Nanobody variants against an addiction module antitoxin

The target was a protein from Pseudomonadota annotated as an addiction module antitoxin; the sequence used may be a single domain of it.

Target sequence: MKLAWTRRALNDLRRIADHIAADNPTAARALVEDIRPRAMNLQRFPLIGRIGGYQDTRELVVHKNYLLTYRLRGDEVQVLQVWHAAQRRR

The site combined three kinds of surface. A helix supplied R38, N41 and R44, which are polar or positively charged. The loop that follows supplied F45, P46, L47 and I51, which are mostly greasy, with M1 close by. R58, on a strand, and K64, in a loop, added further positive charge.

The binder was a nanobody, numbered here sequentially along the chain.

Starting binder sequence: QVQLQESGGGLVQAGGSLRLSCAASGRIDSRYSVAWFRQTPGKEREFVAAISSSGTQTLYADSVKGRLTISRGNAKNTVSLQMNVLKPDDTAVYYCAAVRTSYNKDSEYWGQGTQVTVSS

Folding the sequences together gives this model.
């Protein structure tokens, strides 16, 4: 299957990385490098995520305390959001 | 370490049926999601079907919808792919793969493949 990142999901990842990088640039880079391959597994294994809180969405834990929200549309896995588990997504 | 072995491939006439099995030789429990892929020479490996770790959710490629059924045994380390109304275009090597993800480690295992040949 194909993997697509929405603009919001990319902005989420950048915002999270920037927040961490203010105090620890090495940890911010490591986080992004850990999340990317986890998200790519969805191309082969689109059902590894749990059913999410929103209709037709799923959630995958991609790092300690970080999740992706994604959905399946035809031949595509669409990453919708990246978020910290403590922040309760809107 | 987990090793996967596909079985049930072979030669079948168009319109026929085969049942593929994916058996684990190590521990593969209900925490693994399983998918089937297929590959013809000179082409990239193509997603065919997937089943969730709980066994309650399935997904199929559009090219096989309505003809293939993925299922998972409860207490057995097996996943099956029932293939009906086979077409020559279904001729390929079929691979099963299993993945378990956690926040700090992914485990991904592949079988060696089983040949399916559909003659007209």

In the starting model, the third binding loop (CDR3) did most of the polar work. D106 formed a salt bridge with target R38 and an H-bond to N41, E108 formed a salt bridge with R44, and the backbones of S102 and N104 H-bonded to R38. Binder A35, A97, V99 and E108 packed against F45. Framework residue F37 lay against R44, and F47 covered M1 and P46. In CDR2, A50 and L59 covered L47, with L59 also reaching M1 and P46, while Q57 packed on I51 and H-bonded to R58. Y103 packed on K64.

Every structure and every change in binding reported here was computed, not measured, so whether any of these designs truly binds is unknown. Each variant was compared with the baseline, meaning the best design up to that point.

1. The first variant carried A98K + T101P, both in CDR3. For the binder carrying these swaps, the association with the target was predicted to be on par with the baseline, which stayed unchanged. A98 had made no lasting contact with the target, and neither did K98. T101 had only grazed I48 and L60; P101 instead grazed M1, G74 and D75, and the binder settled in a different pose. Neither original side chain contributed much contact, which may be why replacing both cost little.

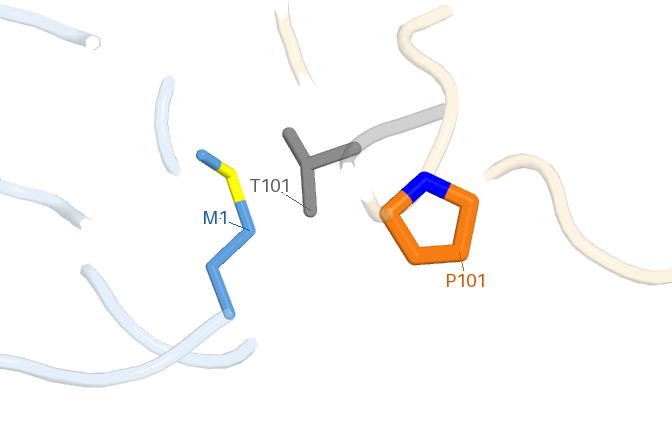
Close-up of T101P, with the old binder laid onto the new pose, the old side chain in gray, the new one in orange and target residue M1 in blue. Dashes in these pictures mark polar contacts in a single prediction; the text goes by what most predictions agree on, which may be fewer bonds.

2. The next variant carried Y103D + D106E, also in CDR3. It was predicted to bind the target about as well as the baseline, which was kept. Y103 had packed on K64, and D103 made no lasting contact. D106 had held R38 through a salt bridge and N41 through an H-bond; E106 kept the H-bond to N41 and packed on it, but no longer engaged R38. The surviving N41 contact may have offset part of the loss, though the two effects cannot be separated.

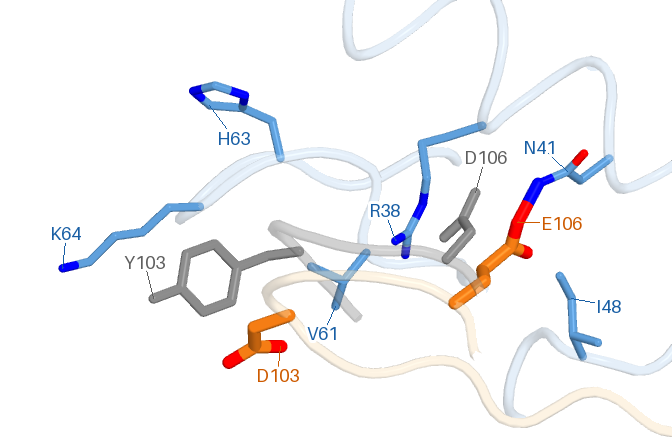
Close-up of Y103D and D106E, with target residues R38, N41, I48, V61, H63 and K64.

3. Q57H + S102D paired a CDR2 swap with a CDR3 swap. Predicted binding strength for this variant seemed level with the baseline, which again stood. Q57 had packed on I51 and H-bonded to R58, whereas H57 made only light contact with L47, I51 and R58. The backbone H-bond from S102 to R38 gave way to a light touch from D102. Aspartate's negative charge near a positive arginine may have compensated in part, but the contacts alone did not settle why the result held level.

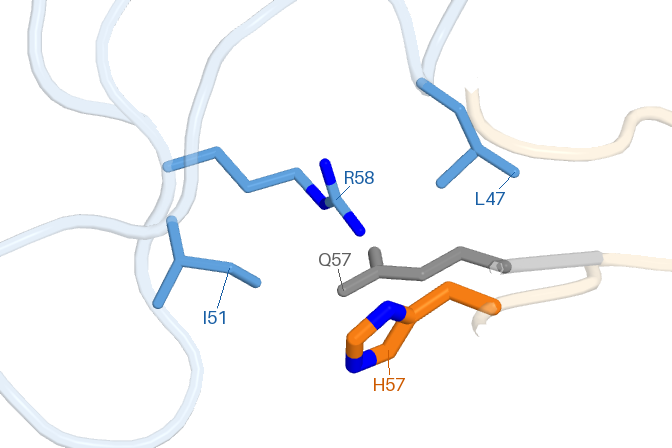
Close-up of Q57H, with target residues L47, I51 and R58.

4. V99Y was a single swap in CDR3. Introduced into the binder, it gave a predicted affinity that was improved, and V99Y was carried forward into the baseline. V99 had packed on F45 alone. Y99 kept that contact, packed on N41 and I48 as well, and formed an H-bond to N41; S52 in CDR2 also came to pack on L47. Tyrosine is both aromatic and polar, which plausibly suited a spot where a greasy loop meets a polar helix residue.

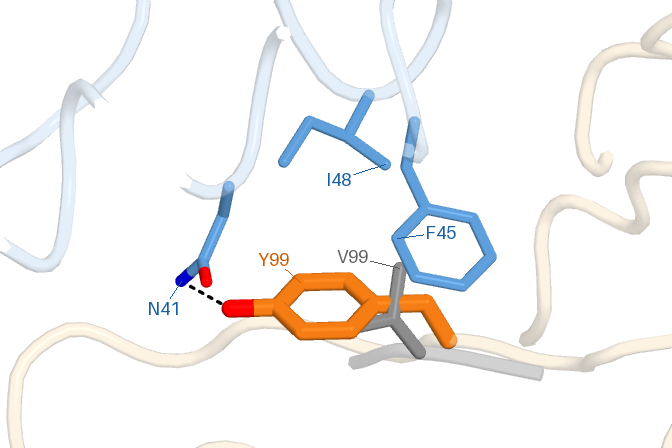
Close-up of V99Y, with target residues N41, F45 and I48.

5. Q57W + E108Y changed CDR2 and CDR3 together. For the binder carrying these swaps, the association with the target was predicted to be strongly disfavored relative to the baseline, which was retained. Q57 had H-bonded to R58; W57 packed on R44 instead. E108 had formed a salt bridge with R44 and packed on F45; Y108 packed on L47, and the whole pose shifted. Tyrosine carries no negative charge to pair with R44, a likely part of the loss, but the swaps were not tested apart.

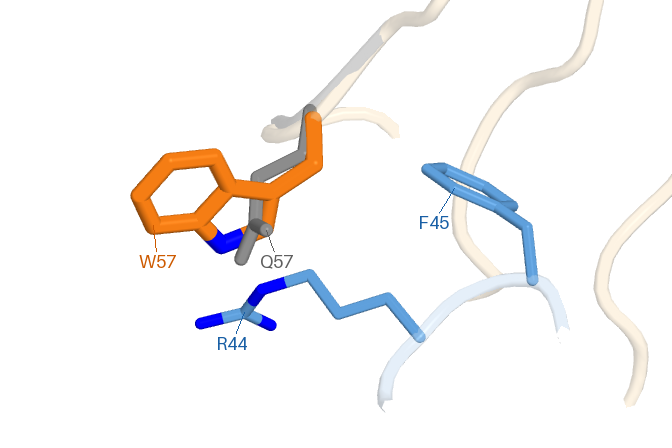
Close-up of Q57W, with the old binder laid onto the new pose and target residues R44 and F45.

6. A35E placed a charged side chain in CDR1. This variant was predicted to bind the target far worse, so the baseline did not change. A35 had packed on F45. The model could not place E35 reliably, so its new contacts cannot be read. A larger, negatively charged side chain is a poor match for a position facing an aromatic ring, which is the probable reason.

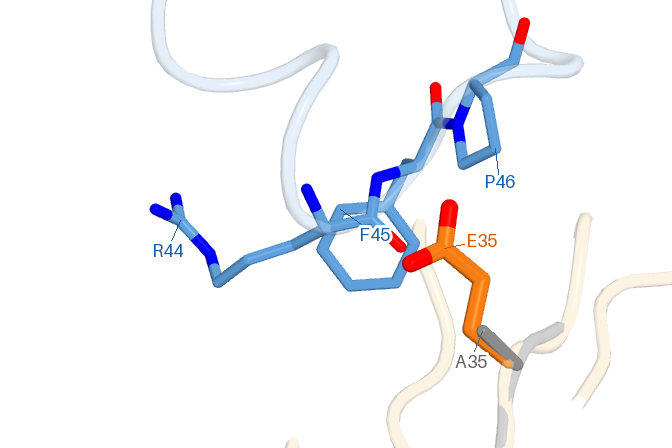
Close-up of A35E, with the variant laid onto the earlier design's pose and target residues R44, F45 and P46.

7. S33W + Q57Y put two bulky aromatics into CDR1 and CDR2. Predicted binding strength for this variant seemed far lower than for the baseline, which was kept. S33 had made slight contact with F45, L47 and I48, and Q57 had H-bonded to R58. Neither W33 nor Y57 was positioned dependably in the model, so the contacts did not show which swap did the damage.

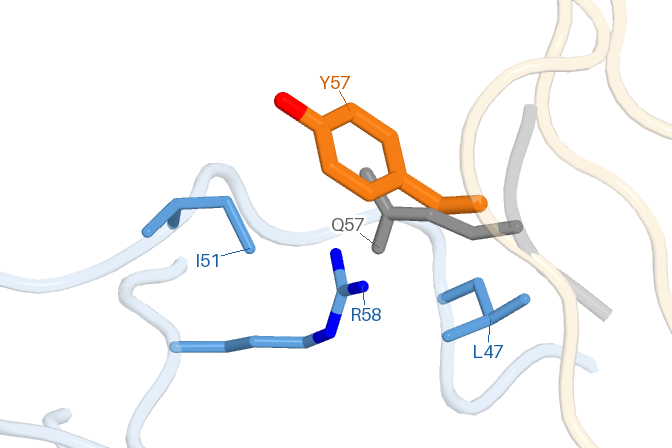
Close-up of Q57Y, with target residues L47, I51 and R58.

8. S33W was then tried alone. Introduced into the binder, it gave a predicted affinity that was severely compromised, and the baseline stood. The small S33 had only skimmed F45, L47 and I48, and the placement of W33 was again uncertain. The tryptophan was therefore enough by itself to cause a large predicted loss, probably because it was too big for the space. What Q57Y added in the preceding variant remained unresolved.

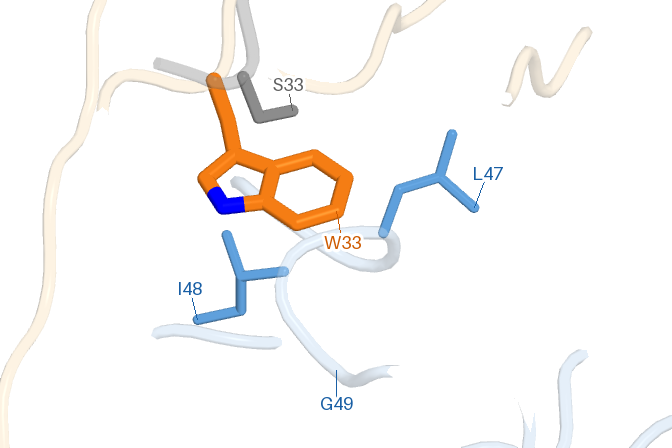
Close-up of S33W, with target residues L47, I48 and G49.

9. Q57M + E108D returned to the CDR2 and CDR3 pair. For the binder carrying these swaps, the association with the target was predicted to be strongly disfavored relative to the baseline, which was not replaced. M57 lost the H-bond to R58 and only skimmed L47 and R58. D108 kept the salt bridge with R44 but lost the packing on F45 that E108 had provided, while Y103 gained packing on K64. Aspartate is shorter than glutamate, which may explain the lost F45 contact; the share owed to each swap is unknown.

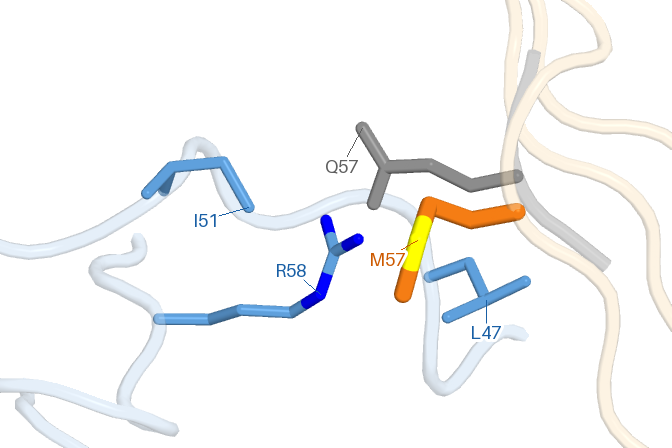
Close-up of Q57M, with target residues L47, I51 and R58.

10. Y99A + S102T changed two CDR3 positions. This variant was predicted to bind the target better, and both swaps were carried forward. A99 kept only the packing on F45, giving up the contacts of Y99 with N41 and I48. T102 preserved the backbone H-bond to R38. Nearby, T101 now packed on I48 and Y103 on K64. The smaller alanine may have let these neighbors sit closer to the target, but S102T changed at the same time and could also have contributed.

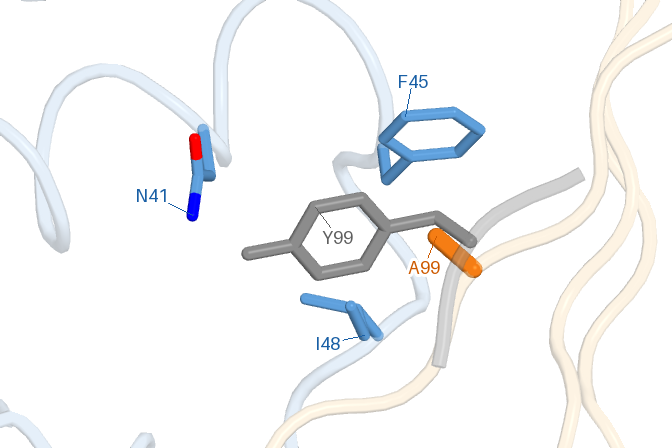
Close-up of Y99A, with target residues N41, F45 and I48.

11. S52Y was a single swap in CDR2. Predicted binding strength for this variant seemed far lower than for the baseline, which was retained. S52 had made light contact with L47, and Y52 did the same. The contacts therefore did not explain the size of the loss; tyrosine's added bulk is a possible cause, but not one the model made visible.

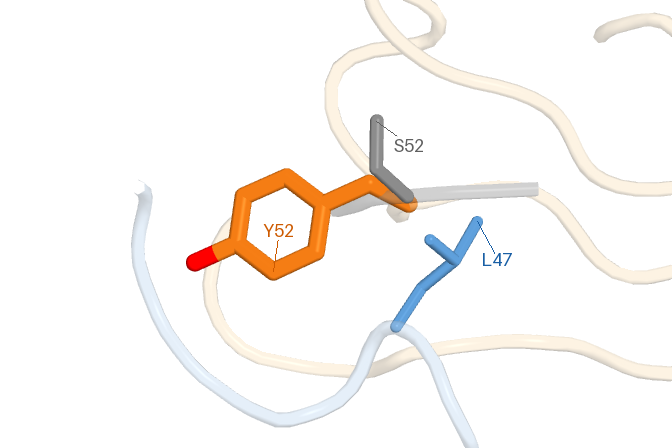
Close-up of S52Y, with target residue L47.

12. S52W + T58I changed two CDR2 positions. Introduced into the binder, the pair gave a predicted affinity that was severely compromised, leaving the baseline in place. S52 and T58 had each touched L47 lightly. W52 packed on R44 and F45, I58 made no lasting contact, and the binder adopted a different pose. The large tryptophan may have forced that shift, although T58I was not tested separately.

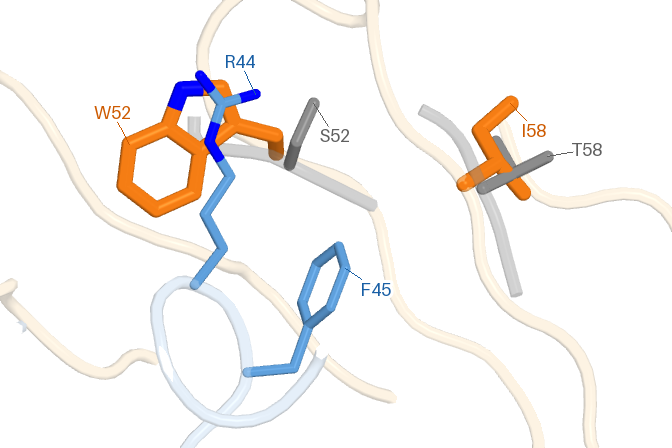
Close-up of S52W and T58I, with the old binder laid onto the new pose and target residues R44 and F45.

13. T101N + D106T changed two CDR3 positions. For the binder carrying these swaps, the association with the target was predicted to be favored over the baseline, and both were carried forward. T101 had packed on I48 and L60. N101 kept that packing and added H-bonds to R38 and, through its side chain, to the backbone of V61. D106 had paired with R38 through a salt bridge and with N41 through an H-bond; T106 H-bonded to both and packed on N41. F37 also gained packing on F45. The new H-bonds plausibly outweighed the lost salt bridge, but the gain belongs to the pair.

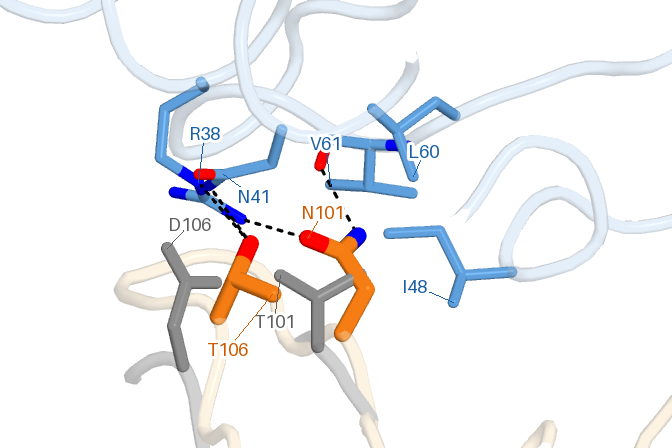
Close-up of T101N and D106T, with target residues R38, N41, I48, L60 and V61.

14. S33H + N104S combined a CDR1 swap with a CDR3 swap. This variant was predicted to bind the target worse, so the baseline was kept. S33 had touched L47 and I48 only lightly; H33 packed on both, and its side chain H-bonded to the backbone of L47. S104 brushed R38 much as N104 had. Meanwhile F37 lost its packing on F45, which may have offset the gains at H33. The two swaps were not separated.

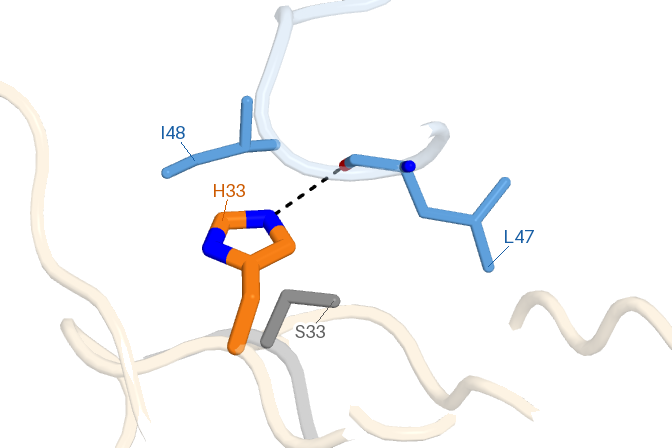
Close-up of S33H, with target residues L47 and I48.

15. Y103M was a single swap in CDR3. Predicted binding strength for this variant seemed level with the baseline, which did not change. M103 kept both contacts of Y103, the backbone H-bond to R38 and the packing on K64, although F37 lost its packing on F45. Methionine is long and greasy, so it could plausibly cover the carbon chain of K64 without an aromatic ring.

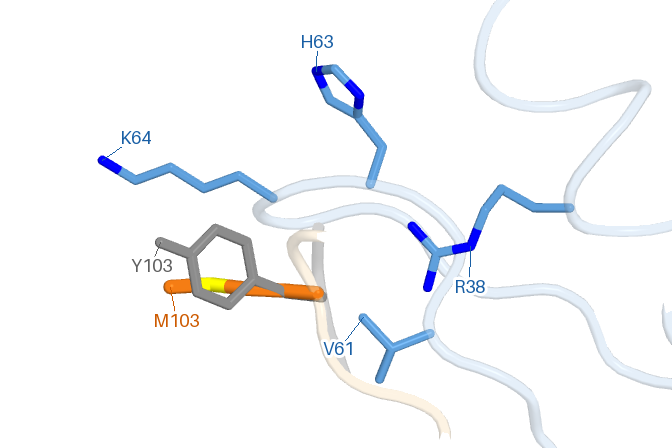
Close-up of Y103M, with target residues R38, V61, H63 and K64.

16. A99T returned to a CDR3 position changed earlier. Introduced into the binder, it gave a predicted affinity that was severely compromised, and the baseline stood. T99 kept the packing on F45 and added I48, and W110 also came to pack on F45, but A35 lost its contact there. That lost contact is the only visible cost, and it seems small beside the predicted drop, so the contacts left the result largely unexplained.

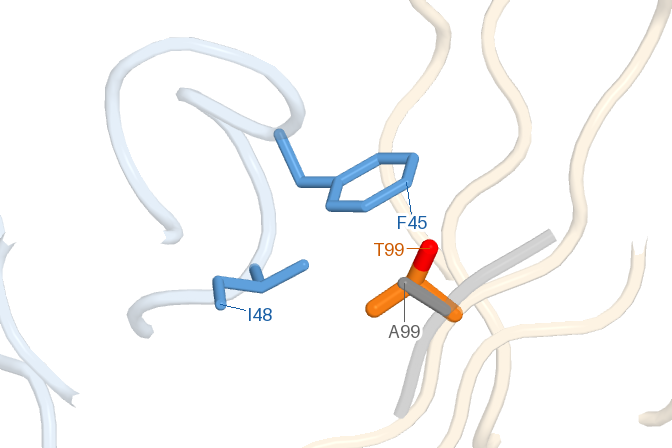
Close-up of A99T, with target residues F45 and I48.

17. A35M returned to CDR1. For the binder carrying this swap, the association with the target was predicted to be strongly disfavored relative to the baseline, which remained in place. A35 had packed on F45; M35 packed on L47 and I48 instead, in a different pose. Methionine is greasy, so polarity was not the obstacle; its larger size probably was.

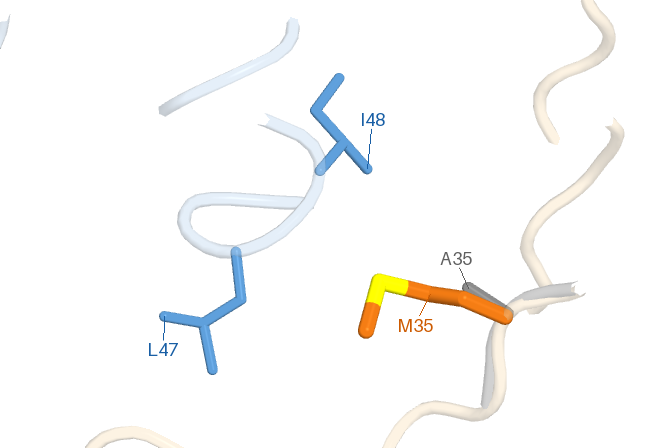
Close-up of A35M, with the old binder laid onto the new pose and target residues L47 and I48.

The best design overall was the one reached with T101N + D106T. It differed from the starting binder by V99A, T101N, S102T and D106T, and was predicted to bind far better than that start.

Final binder sequence: QVQLQESGGGLVQAGGSLRLSCAASGRIDSRYSVAWFRQTPGKEREFVAAISSSGTQTLYADSVKGRLTISRGNAKNTVSLQMNVLKPDDTAVYYCAAARNTYNKTSEYWGQGTQVTVSS

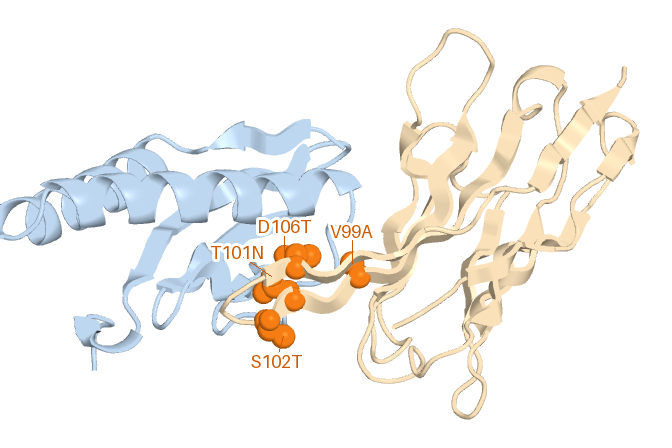
The whole final complex, with the target in pale blue, the binder in pale orange and the side chains that differ from the start shown as orange spheres.

Taken together, the predictions favored a binder that packs small and greasy residues against the F45 to L47 loop and keeps its polar groups for the helix. Position 35 carried the clearest lesson: alanine was favored, and both glutamate and methionine were predicted to be far worse on their own. Serine was likewise favored at 33 and 52, where a lone tryptophan and a lone tyrosine, respectively, brought large predicted losses. Bulk at these positions is best avoided, even when it appears to add contacts.

CDR3 needed polar side chains facing R38 and N41. Asparagine at 101 with threonine at 106 was the favored pair, though their separate shares are unknown, and a salt bridge to R38 did not prove essential. Glutamate at 108 looked worth keeping, since it both paired with R44 and packed on F45, but its replacements were tested only alongside changes at 57. Position 57 is similarly uncertain: histidine was tolerated in one pair, while tryptophan, tyrosine and methionine appeared only in variants predicted to be far worse.

Position 103 was forgiving, with methionine matching tyrosine over K64. Position 99 depended on its surroundings. Tyrosine improved on valine, alanine then did well together with S102T, and threonine fell far behind alanine, so size alone does not account for the pattern. Any change there is best judged anew in each background.